The target is a ComEA family DNA-binding protein from Cellvibrionales, or possibly one domain of it.

Target sequence: MGLMVMCFGALPMTSFAETPVNINLATAESLAEALEGVGLAKATRIIEYREAYGPFEQIEELASVQGIGQATIDKNRDVIRLQ

The site is a stretch of helix and loop that presents tyrosines, acidic side chains and exposed backbone. The binder is a nanobody, and both chains are numbered sequentially, without an antibody numbering scheme.

Starting nanobody: QVQLVESGGGLVQAGGSLRLSCAVSGRTDSIYRLGWFRQAPGKEREFVAGIRVRSGSTYVADSAKGRFTISRDNAKNSVYLQMDSLKPEDTALYYCAAELSPASRKPRPGNPYSYWGQGTQVTVSS

This is the structural model for those sequences.
């Protein structure tokens, strides 16, 4: 009467790496896919902004794009890249 | 809080050059970007060139690329627009503008520049 129960220890839950997106190079489709709360219309406005005023140099500059505010920036901060 | 005063406009023949100046005063430590806009009669105001204060990076709109150069003199709190190879299509009222840093501004749609000068007229004769 010696049942050895092999309990696998809980494996650490590995999160999948989030797919970063370069907001100065990405297409509208890629921006919409990668940025939570940013659909194709807002993604198109990101591209229009960077074409009008030049590349973004800080993440907070996204708040100058119509329909994008600080809350959207904050929830996506870990995936936004400038280069 | 930020005041912008343009100078250097005038009448010039096509192919000529002008240098616009913009004196910047007030709370200049909050400025993220300085830029030049222009408005021709019957047209919407359009971006011409910008310079980021901290990095010094510049960007020139396609209509002016290769002909206009923006620069800044930090010691004088001034920004300049060197305009070369001028064309009649460059005739417009030219405005200096400032964008405050994100920590110092409210969100706004469309145009990040919130402070504007009175403008200086550039007229290019053919």
């Amino acid at each position: 009467m010696g049942l050895m129960v092999m309990c696998f220890g809980a494996l650490p839950m590995t999160s999948f790496a989030e797919t970063p997106v370069n907001i100065n190079l990405a297409t509208a489709e890629s921006l919409a896919e990668a940025l939570e709360g940013v659909g194709l219309a807002k993604a198109t406005r990101i591209i229009e902004y960077r074409e009008a005023y030049g590349p973004f140099e800080q993440i907070e500059e996204l708040a100058s794009v119509q329909g994008i505010g600080q809350a959207t920036i904050d929830k996506n901060r870990d995936v936004i890249r400038l280069q | 809080q930020v005041q912008l005063v343009e100078s250097g406009g005038g009448l010039v023949q096509a192919g000529g050059s002008l240098r616009l100046s913009c004196a910047v005063s007030g709370r200049t430590d909050s400025i993220y970007r300085l830029g030049w806009f222009r408005q021709a009669p019957g047209k919407e105001r359009e971006f011409v060139a910008g310079i980021r204060v901290r990095s010094g990076s510049t960007y020139v709109a396609d209509s002016a690329k290769g002909r206009f150069t923006i620069s800044r003199d930090n010691a004088k709190n001034s920004v300049y627009l060197q305009m070369d190879s001028l064309k009649p299509e460059d005739t417009a009222l030219y405005y200096c503008a400032a964008e405050l840093s994100p920590a110092s501004r409210k969100p706004r749609p469309g145009n990040p520049y919130s402070y504007w000068g009175q403008g200086t007229q550039v007229t290019v004769s053919s």

Every structure and binding effect here is inferred by computation rather than observed. In the starting model, the nanobody's CDR1 loop meets the target's Tyr49, Tyr53, Gln58 and Glu61, while CDR2 runs along the target from Glu51 to Glu57. CDR3 reaches the target's Tyr49, Tyr53, Glu60 and Ser64, and the binder's framework residues Phe37 and Phe47 also lean on Tyr53.

We begin in CDR3, where the binder's Tyr113 rests against the target's Tyr53. Does histidine in place of Tyr113 damage binding?

Prediction: It does; binding suffers greatly. The model finds no reliable placement for this design. Histidine keeps a ring, but a smaller, more polar one, which probably covers the target's tyrosine less well.

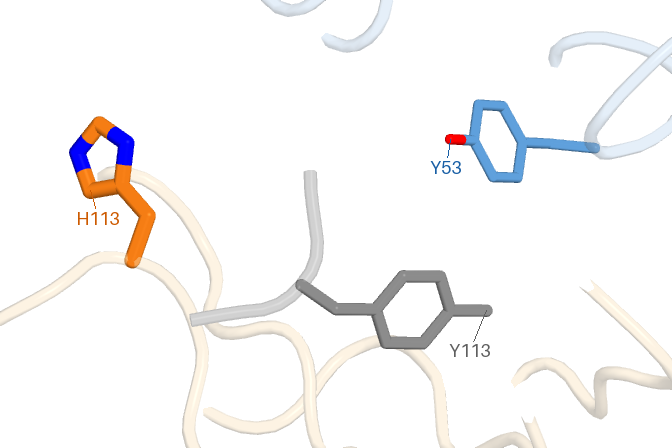
Histidine (orange) in place of the binder's Tyr113 (gray) is overlaid on the earlier pose, with the target's Tyr53 in blue. Dashes in these pictures mark polar contacts in a single prediction; the text counts only contacts that most of the models share.

The binder's Arg33, in CDR1, forms a salt bridge with the target's Glu61 and hydrogen bonds with its Tyr49 and the backbone of its Tyr53. Is the interaction likely to be reinforced by methionine in place of Arg33?

Prediction: No, likely undermined. The new contacts are uncertain. Methionine is long and flexible, but it has neither charge nor hydrogen bond donors in its side chain, which may explain the loss.

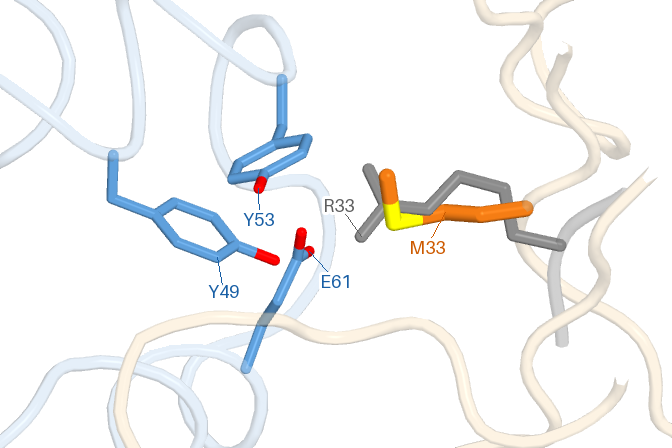
Methionine replaces the binder's Arg33 near the target's Tyr49, Tyr53 and Glu61.

If we introduced threonine in place of Arg33, facing those same target residues, should we expect the starting binder to improve?

Prediction: No, expect a steep decline. No dependable pose emerges. Threonine can make hydrogen bonds, but it is neutral and presumably too short to reach arginine's partners.

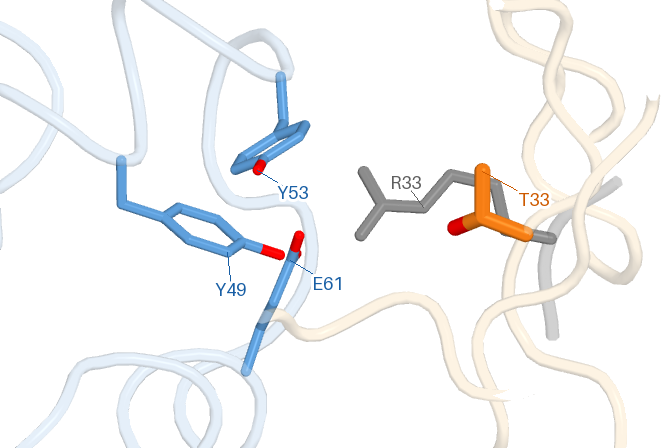
Threonine replaces the binder's Arg33, with the target's Tyr49, Tyr53 and Glu61 shown.

In CDR3, the binder's Arg105 makes a hydrogen bond with the target's Ser64. Does lysine in place of Arg105 harm binding?

Prediction: It doesn't; binding is about the same. Lysine keeps the bond to Ser64, suggesting that either long, positive side chain serves here. With nothing gained, the mutation is not carried forward.

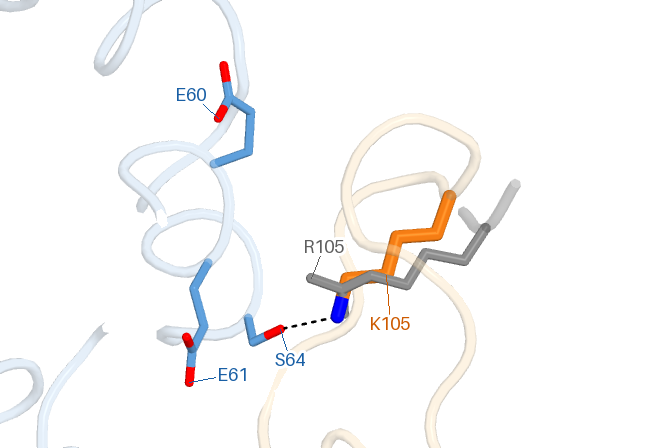
Lysine replaces the binder's Arg105 near the target's Glu60, Glu61 and Ser64.

The binder's Ser55, in CDR2, is hydrogen bonded to the target's Glu57. Is alanine in place of Ser55 likely to strengthen the interaction?

Prediction: No, it likely weakens it. The binder's position becomes doubtful. Alanine is essentially serine without the hydroxyl, so the lost bond to the glutamate is a plausible cause.

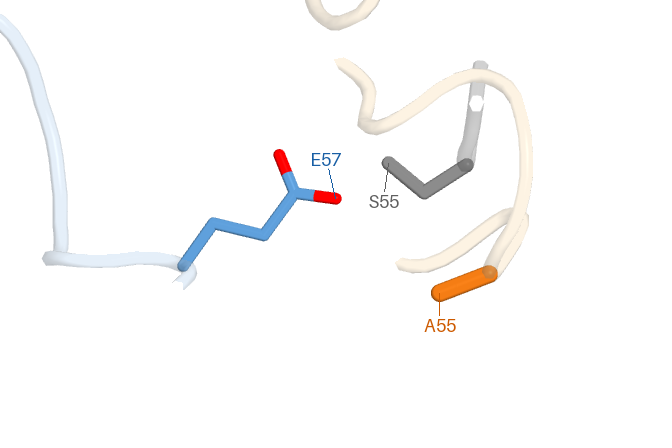
Alanine replaces the binder's Ser55 beside the target's Glu57.

Nearby in CDR2, Ser57 also bonds to the target's Glu57. If we put lysine in place of Ser57, should we expect a better binder?

Prediction: No, expect a decline. The model cannot settle on an arrangement. Opposite charges attract, but a long, mobile lysine may be poorly positioned to replace a short hydroxyl's bond.

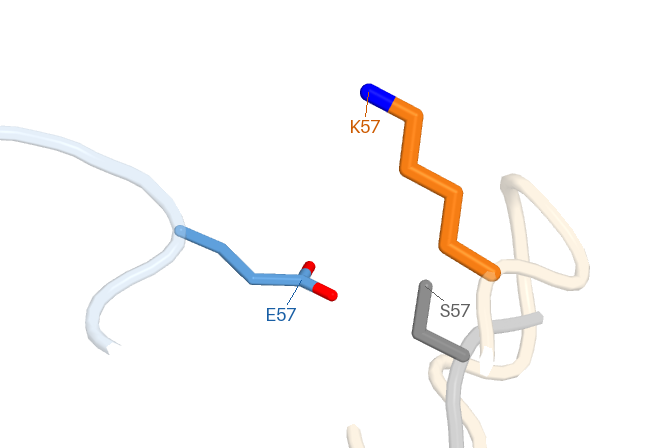
Lysine replaces the binder's Ser57 beside the target's Glu57.

Return to the binder's Tyr113, lying against the target's Tyr53. Would methionine in place of Tyr113 damage binding?

Prediction: It would; binding suffers badly. There is no trustworthy pose to inspect. Methionine is hydrophobic, so the result suggests that this contact also depends on the broad, rigid shape of tyrosine.

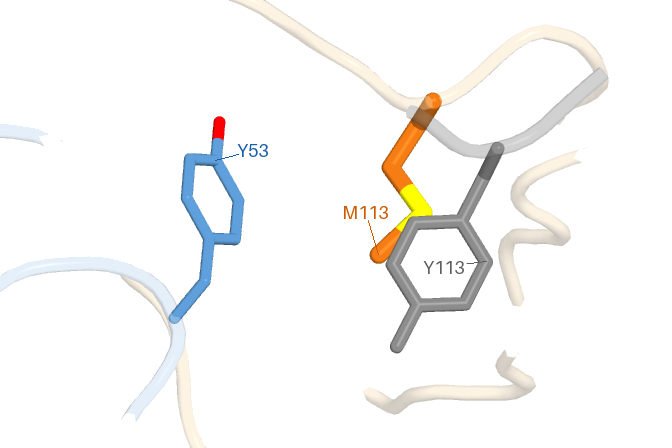
Methionine replaces the binder's Tyr113 near the target's Tyr53.

Consider again the binder's Ser55 and its hydrogen bond to the target's Glu57. Is the interaction likely to be reinforced by tyrosine in place of Ser55?

Prediction: No, likely severely undermined. The docking is uncertain. Tyrosine has a hydroxyl too, but carries it at the end of a bulky ring, probably too far out for serine's bond.

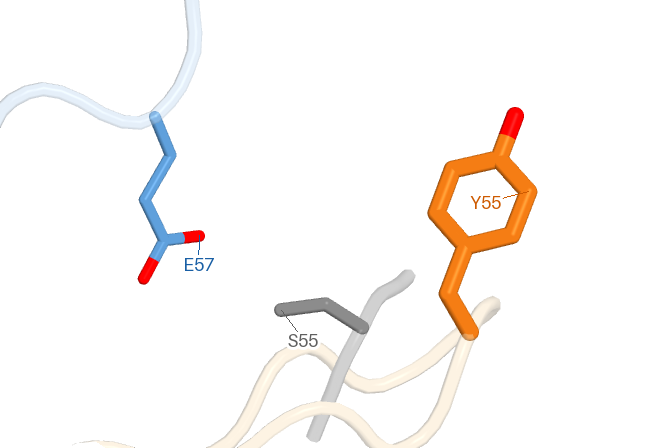
Tyrosine replaces the binder's Ser55, shown with the target's Glu57.

The binder's Arg33 still links the target's Tyr49, Tyr53 backbone and Glu61. With lysine in place of Arg33, should we expect improvement?

Prediction: No, expect a large decline. Although the charge is preserved, no convincing complex results. Arginine's flat guanidinium group donates hydrogen bonds across a wider span than lysine's amine, and these partners seem to need that geometry.

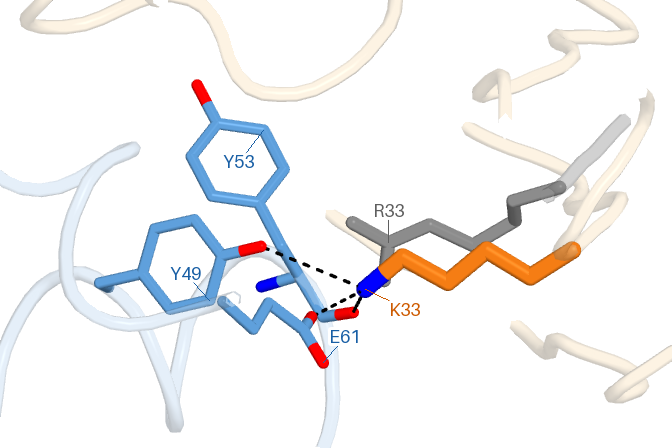
Lysine replaces the binder's Arg33 near the target's Tyr49, Tyr53 and Glu61.

In CDR2, the binder's Tyr59 lies over the target's Tyr53 and Gly54 and bonds to the backbone of its Glu51. Does isoleucine in place of Tyr59 impair binding?

Prediction: It does; binding falls sharply. The new contacts cannot be assigned with confidence. Branched isoleucine offers neither a flat face nor a hydrogen bond donor, both of which likely suit this exposed backbone.

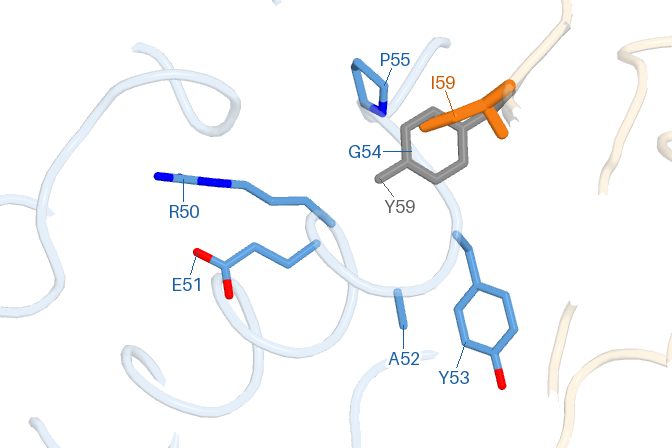
Isoleucine in place of the binder's Tyr59 is overlaid on the earlier pose, along target residues Arg50 to Pro55.

The binder's Arg52, also in CDR2, forms salt bridges with the target's Glu57 and Glu61, presses against Glu57 and bonds to the backbone of Pro55. Is glutamate in place of Arg52 likely to reinforce the interaction?

Prediction: No, it likely weakens it greatly. The model gives no credible placement. Reversing the charge presumably turns attraction to both glutamates into repulsion.

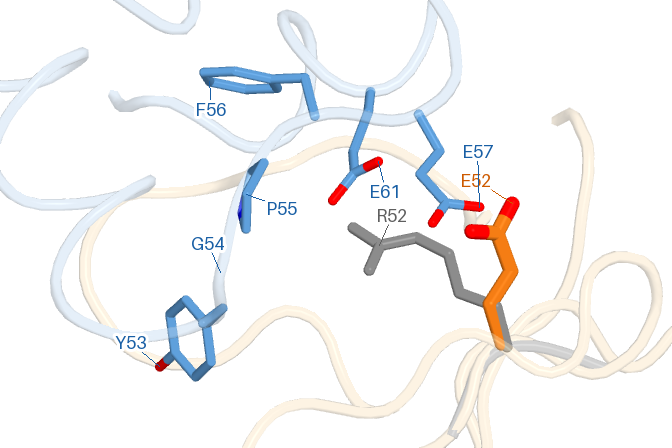
Glutamate in place of the binder's Arg52 is overlaid on the earlier pose, near the target's Pro55, Glu57 and Glu61.

Suppose we put leucine in place of Arg33, the binder's link to the target's Tyr49, Tyr53 and Glu61. Should we expect the binder to improve?

Prediction: No, expect a severe decline. Again the pose is unresolved. Leucine cannot make arginine's polar contacts, and together with methionine, threonine and lysine it suggests that charge, reach and bonding geometry are needed at once.

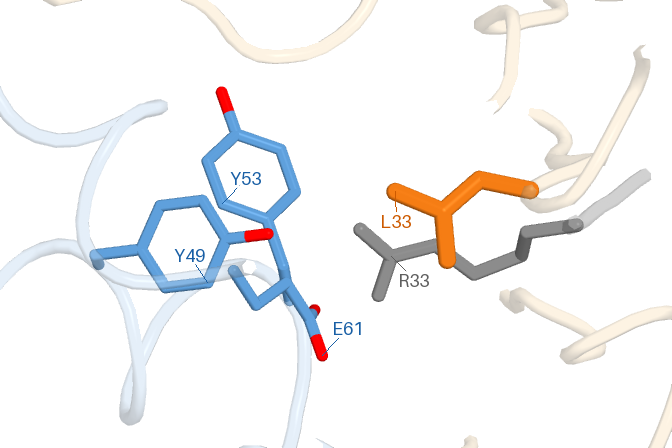
Leucine replaces the binder's Arg33, shown with the target's Tyr49, Tyr53 and Glu61.

The binder's Asn111, in CDR3, only grazes the target's Tyr53. Does tyrosine in place of Asn111 damage binding?

Prediction: It does; binding suffers heavily. No firm pose is found, and so faint an original contact does not explain the loss. The larger residue might disturb the shape of the loop.

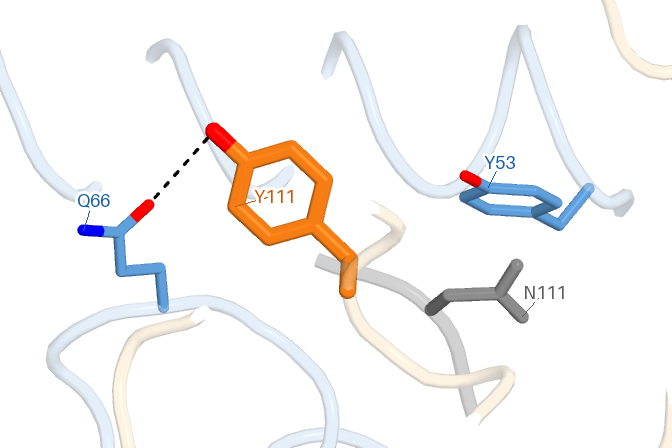
Tyrosine replaces the binder's Asn111 near the target's Tyr53 and Gln66.

The starting nanobody remains the best design so far. Its Glu99, in CDR3, makes only marginal contact with the target's Ser64. Is the interaction likely to be reinforced by glutamine in place of Glu99?

Prediction: Yes, likely reinforced. Glutamine itself still just brushes Ser64, but the backbones of the binder's Pro102 and Ser104 gain hydrogen bonds to that serine, and its Tyr59 settles against the target's Glu51. Removing a negative charge near an acidic surface may let the loop sit more comfortably. We carry Gln99 forward.

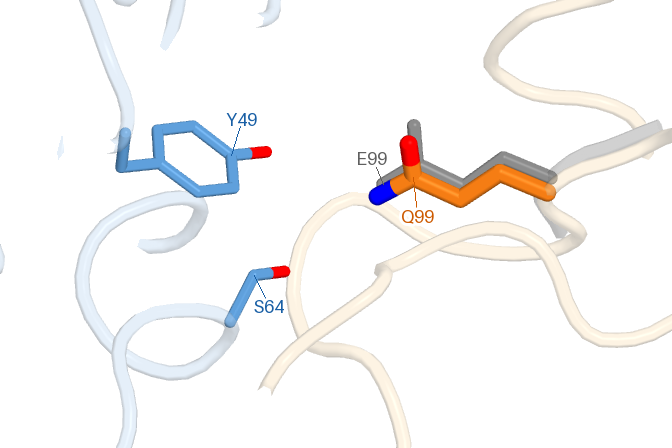
Glutamine replaces the binder's Glu99 near the target's Tyr49 and Ser64.

In this new best design, Tyr113 still leans on the target's Tyr53. If we introduced serine in place of Tyr113, should we expect improvement?

Prediction: No, expect a large decline. The binder has no reliable position. Serine keeps a hydroxyl but loses the ring, which, like the histidine and methionine results, points to a need for a large aromatic surface.

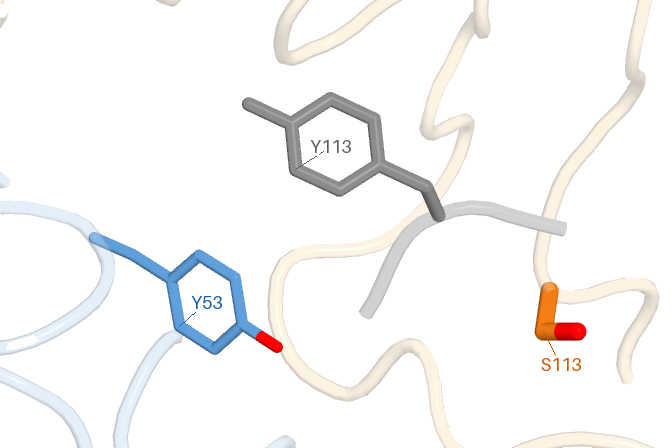
Serine in place of the binder's Tyr113 is overlaid on the earlier pose, beside the target's Tyr53.

In the best design so far, Tyr59 covers target residues Glu51 through Gly54 and bonds to the backbone of Glu51. Does tryptophan in place of Tyr59 damage binding?

Prediction: It doesn't; binding improves. Tryptophan makes hydrogen bonds to the target's backbone at Glu51 and Ala52, and lies across Tyr53, Gly54 and Pro55. Unlike isoleucine, it retains a flat face and a donor, and its broader rings probably fit this turn better. Trp59 joins Gln99.

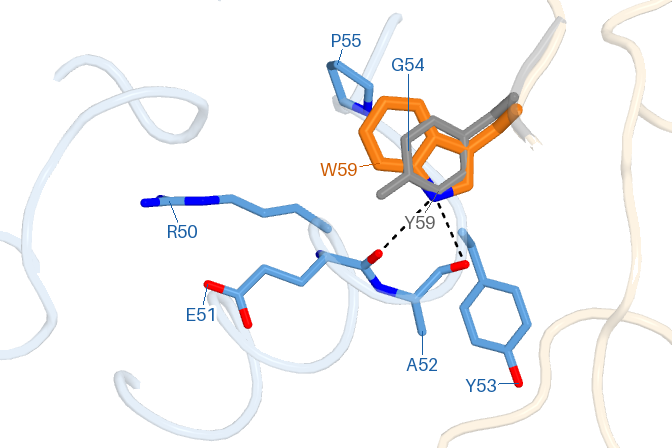
Tryptophan replaces the binder's Tyr59 along target residues Arg50 to Pro55.

In CDR1, the binder's Tyr32 rests on the target's Gln58 and Glu61, with a hydrogen bond to the latter. Is leucine in place of Tyr32 likely to reinforce the interaction?

Prediction: Yes, likely reinforced. Leucine keeps only the packing against Glu61, but the binder's Gln99 now bonds to the target's Tyr49 and Ser64. The binder's Pro102 gains contact with the target's Ala63, giving up Gln58, Glu60 and its backbone bond to Ser64. A smaller hydrophobic residue may leave CDR3 room to reseat itself. Leu32 is kept too.

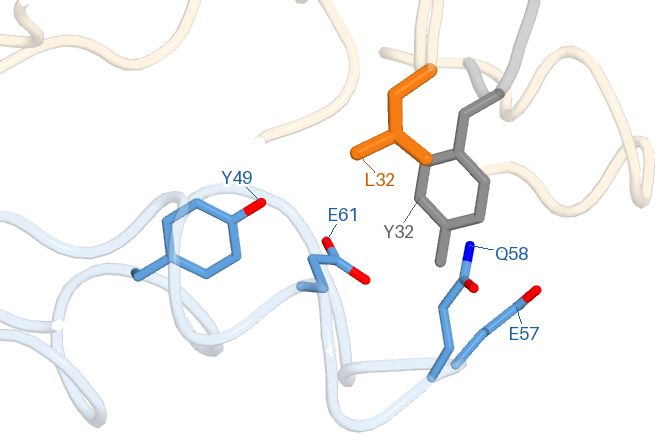
Leucine replaces the binder's Tyr32 near the target's Tyr49, Glu57, Gln58 and Glu61.

The binder's Leu32 now sits against the target's Glu61. If we introduced glutamine in place of Leu32, should we expect to improve on the best design so far?

Prediction: No, expect a steep decline. Glutamine makes no lasting contact with the target. Tyrosine and leucine both offer nonpolar surface, which this position appears to need, so leucine stays.

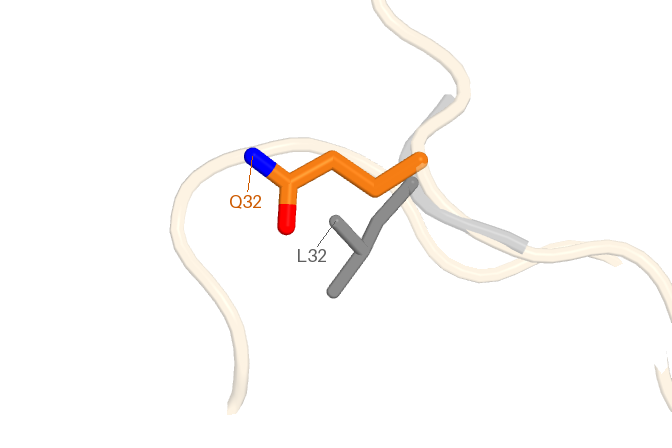
Glutamine in place of the binder's Leu32 is shown with the old binder overlaid on the new pose and no target residue close enough to draw.

The best design overall carries leucine in place of Tyr32, tryptophan in place of Tyr59 and glutamine in place of Glu99. It is predicted to bind far better than the starting nanobody, and its interface is modelled with confidence.

Final nanobody: QVQLVESGGGLVQAGGSLRLSCAVSGRTDSILRLGWFRQAPGKEREFVAGIRVRSGSTWVADSAKGRFTISRDNAKNSVYLQMDSLKPEDTALYYCAAQLSPASRKPRPGNPYSYWGQGTQVTVSS

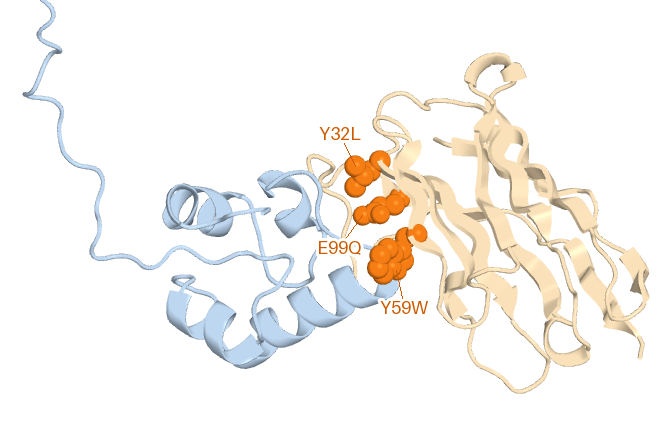
The whole final complex shows the target in pale blue, the binder in pale orange and the changed side chains as orange spheres.

What, then, does this target want from a binder? For its acidic Glu57 and Glu61, the predictions favor arginines at binder positions 33 and 52, which also bond to the target's backbone, and small hydroxyls at 55 and 57. Around the target's Tyr53 they favor broad aromatic side chains: tyrosine at binder position 113 and tryptophan at 59, alongside packing from the binder's Phe47 and Pro112. They also favor a compact hydrophobic leucine at binder position 32 and neutral glutamine at 99, while 105 accepts arginine or lysine.

The predictions argue against negative charge at binder positions 52 and 99, smaller or nonaromatic residues at 59 and 113, bulky replacements at 55, 57 and 111, and glutamine at 32. They also disfavor dropping the hydroxyl at 55 and every tested substitute for Arg33, even lysine with its matching charge.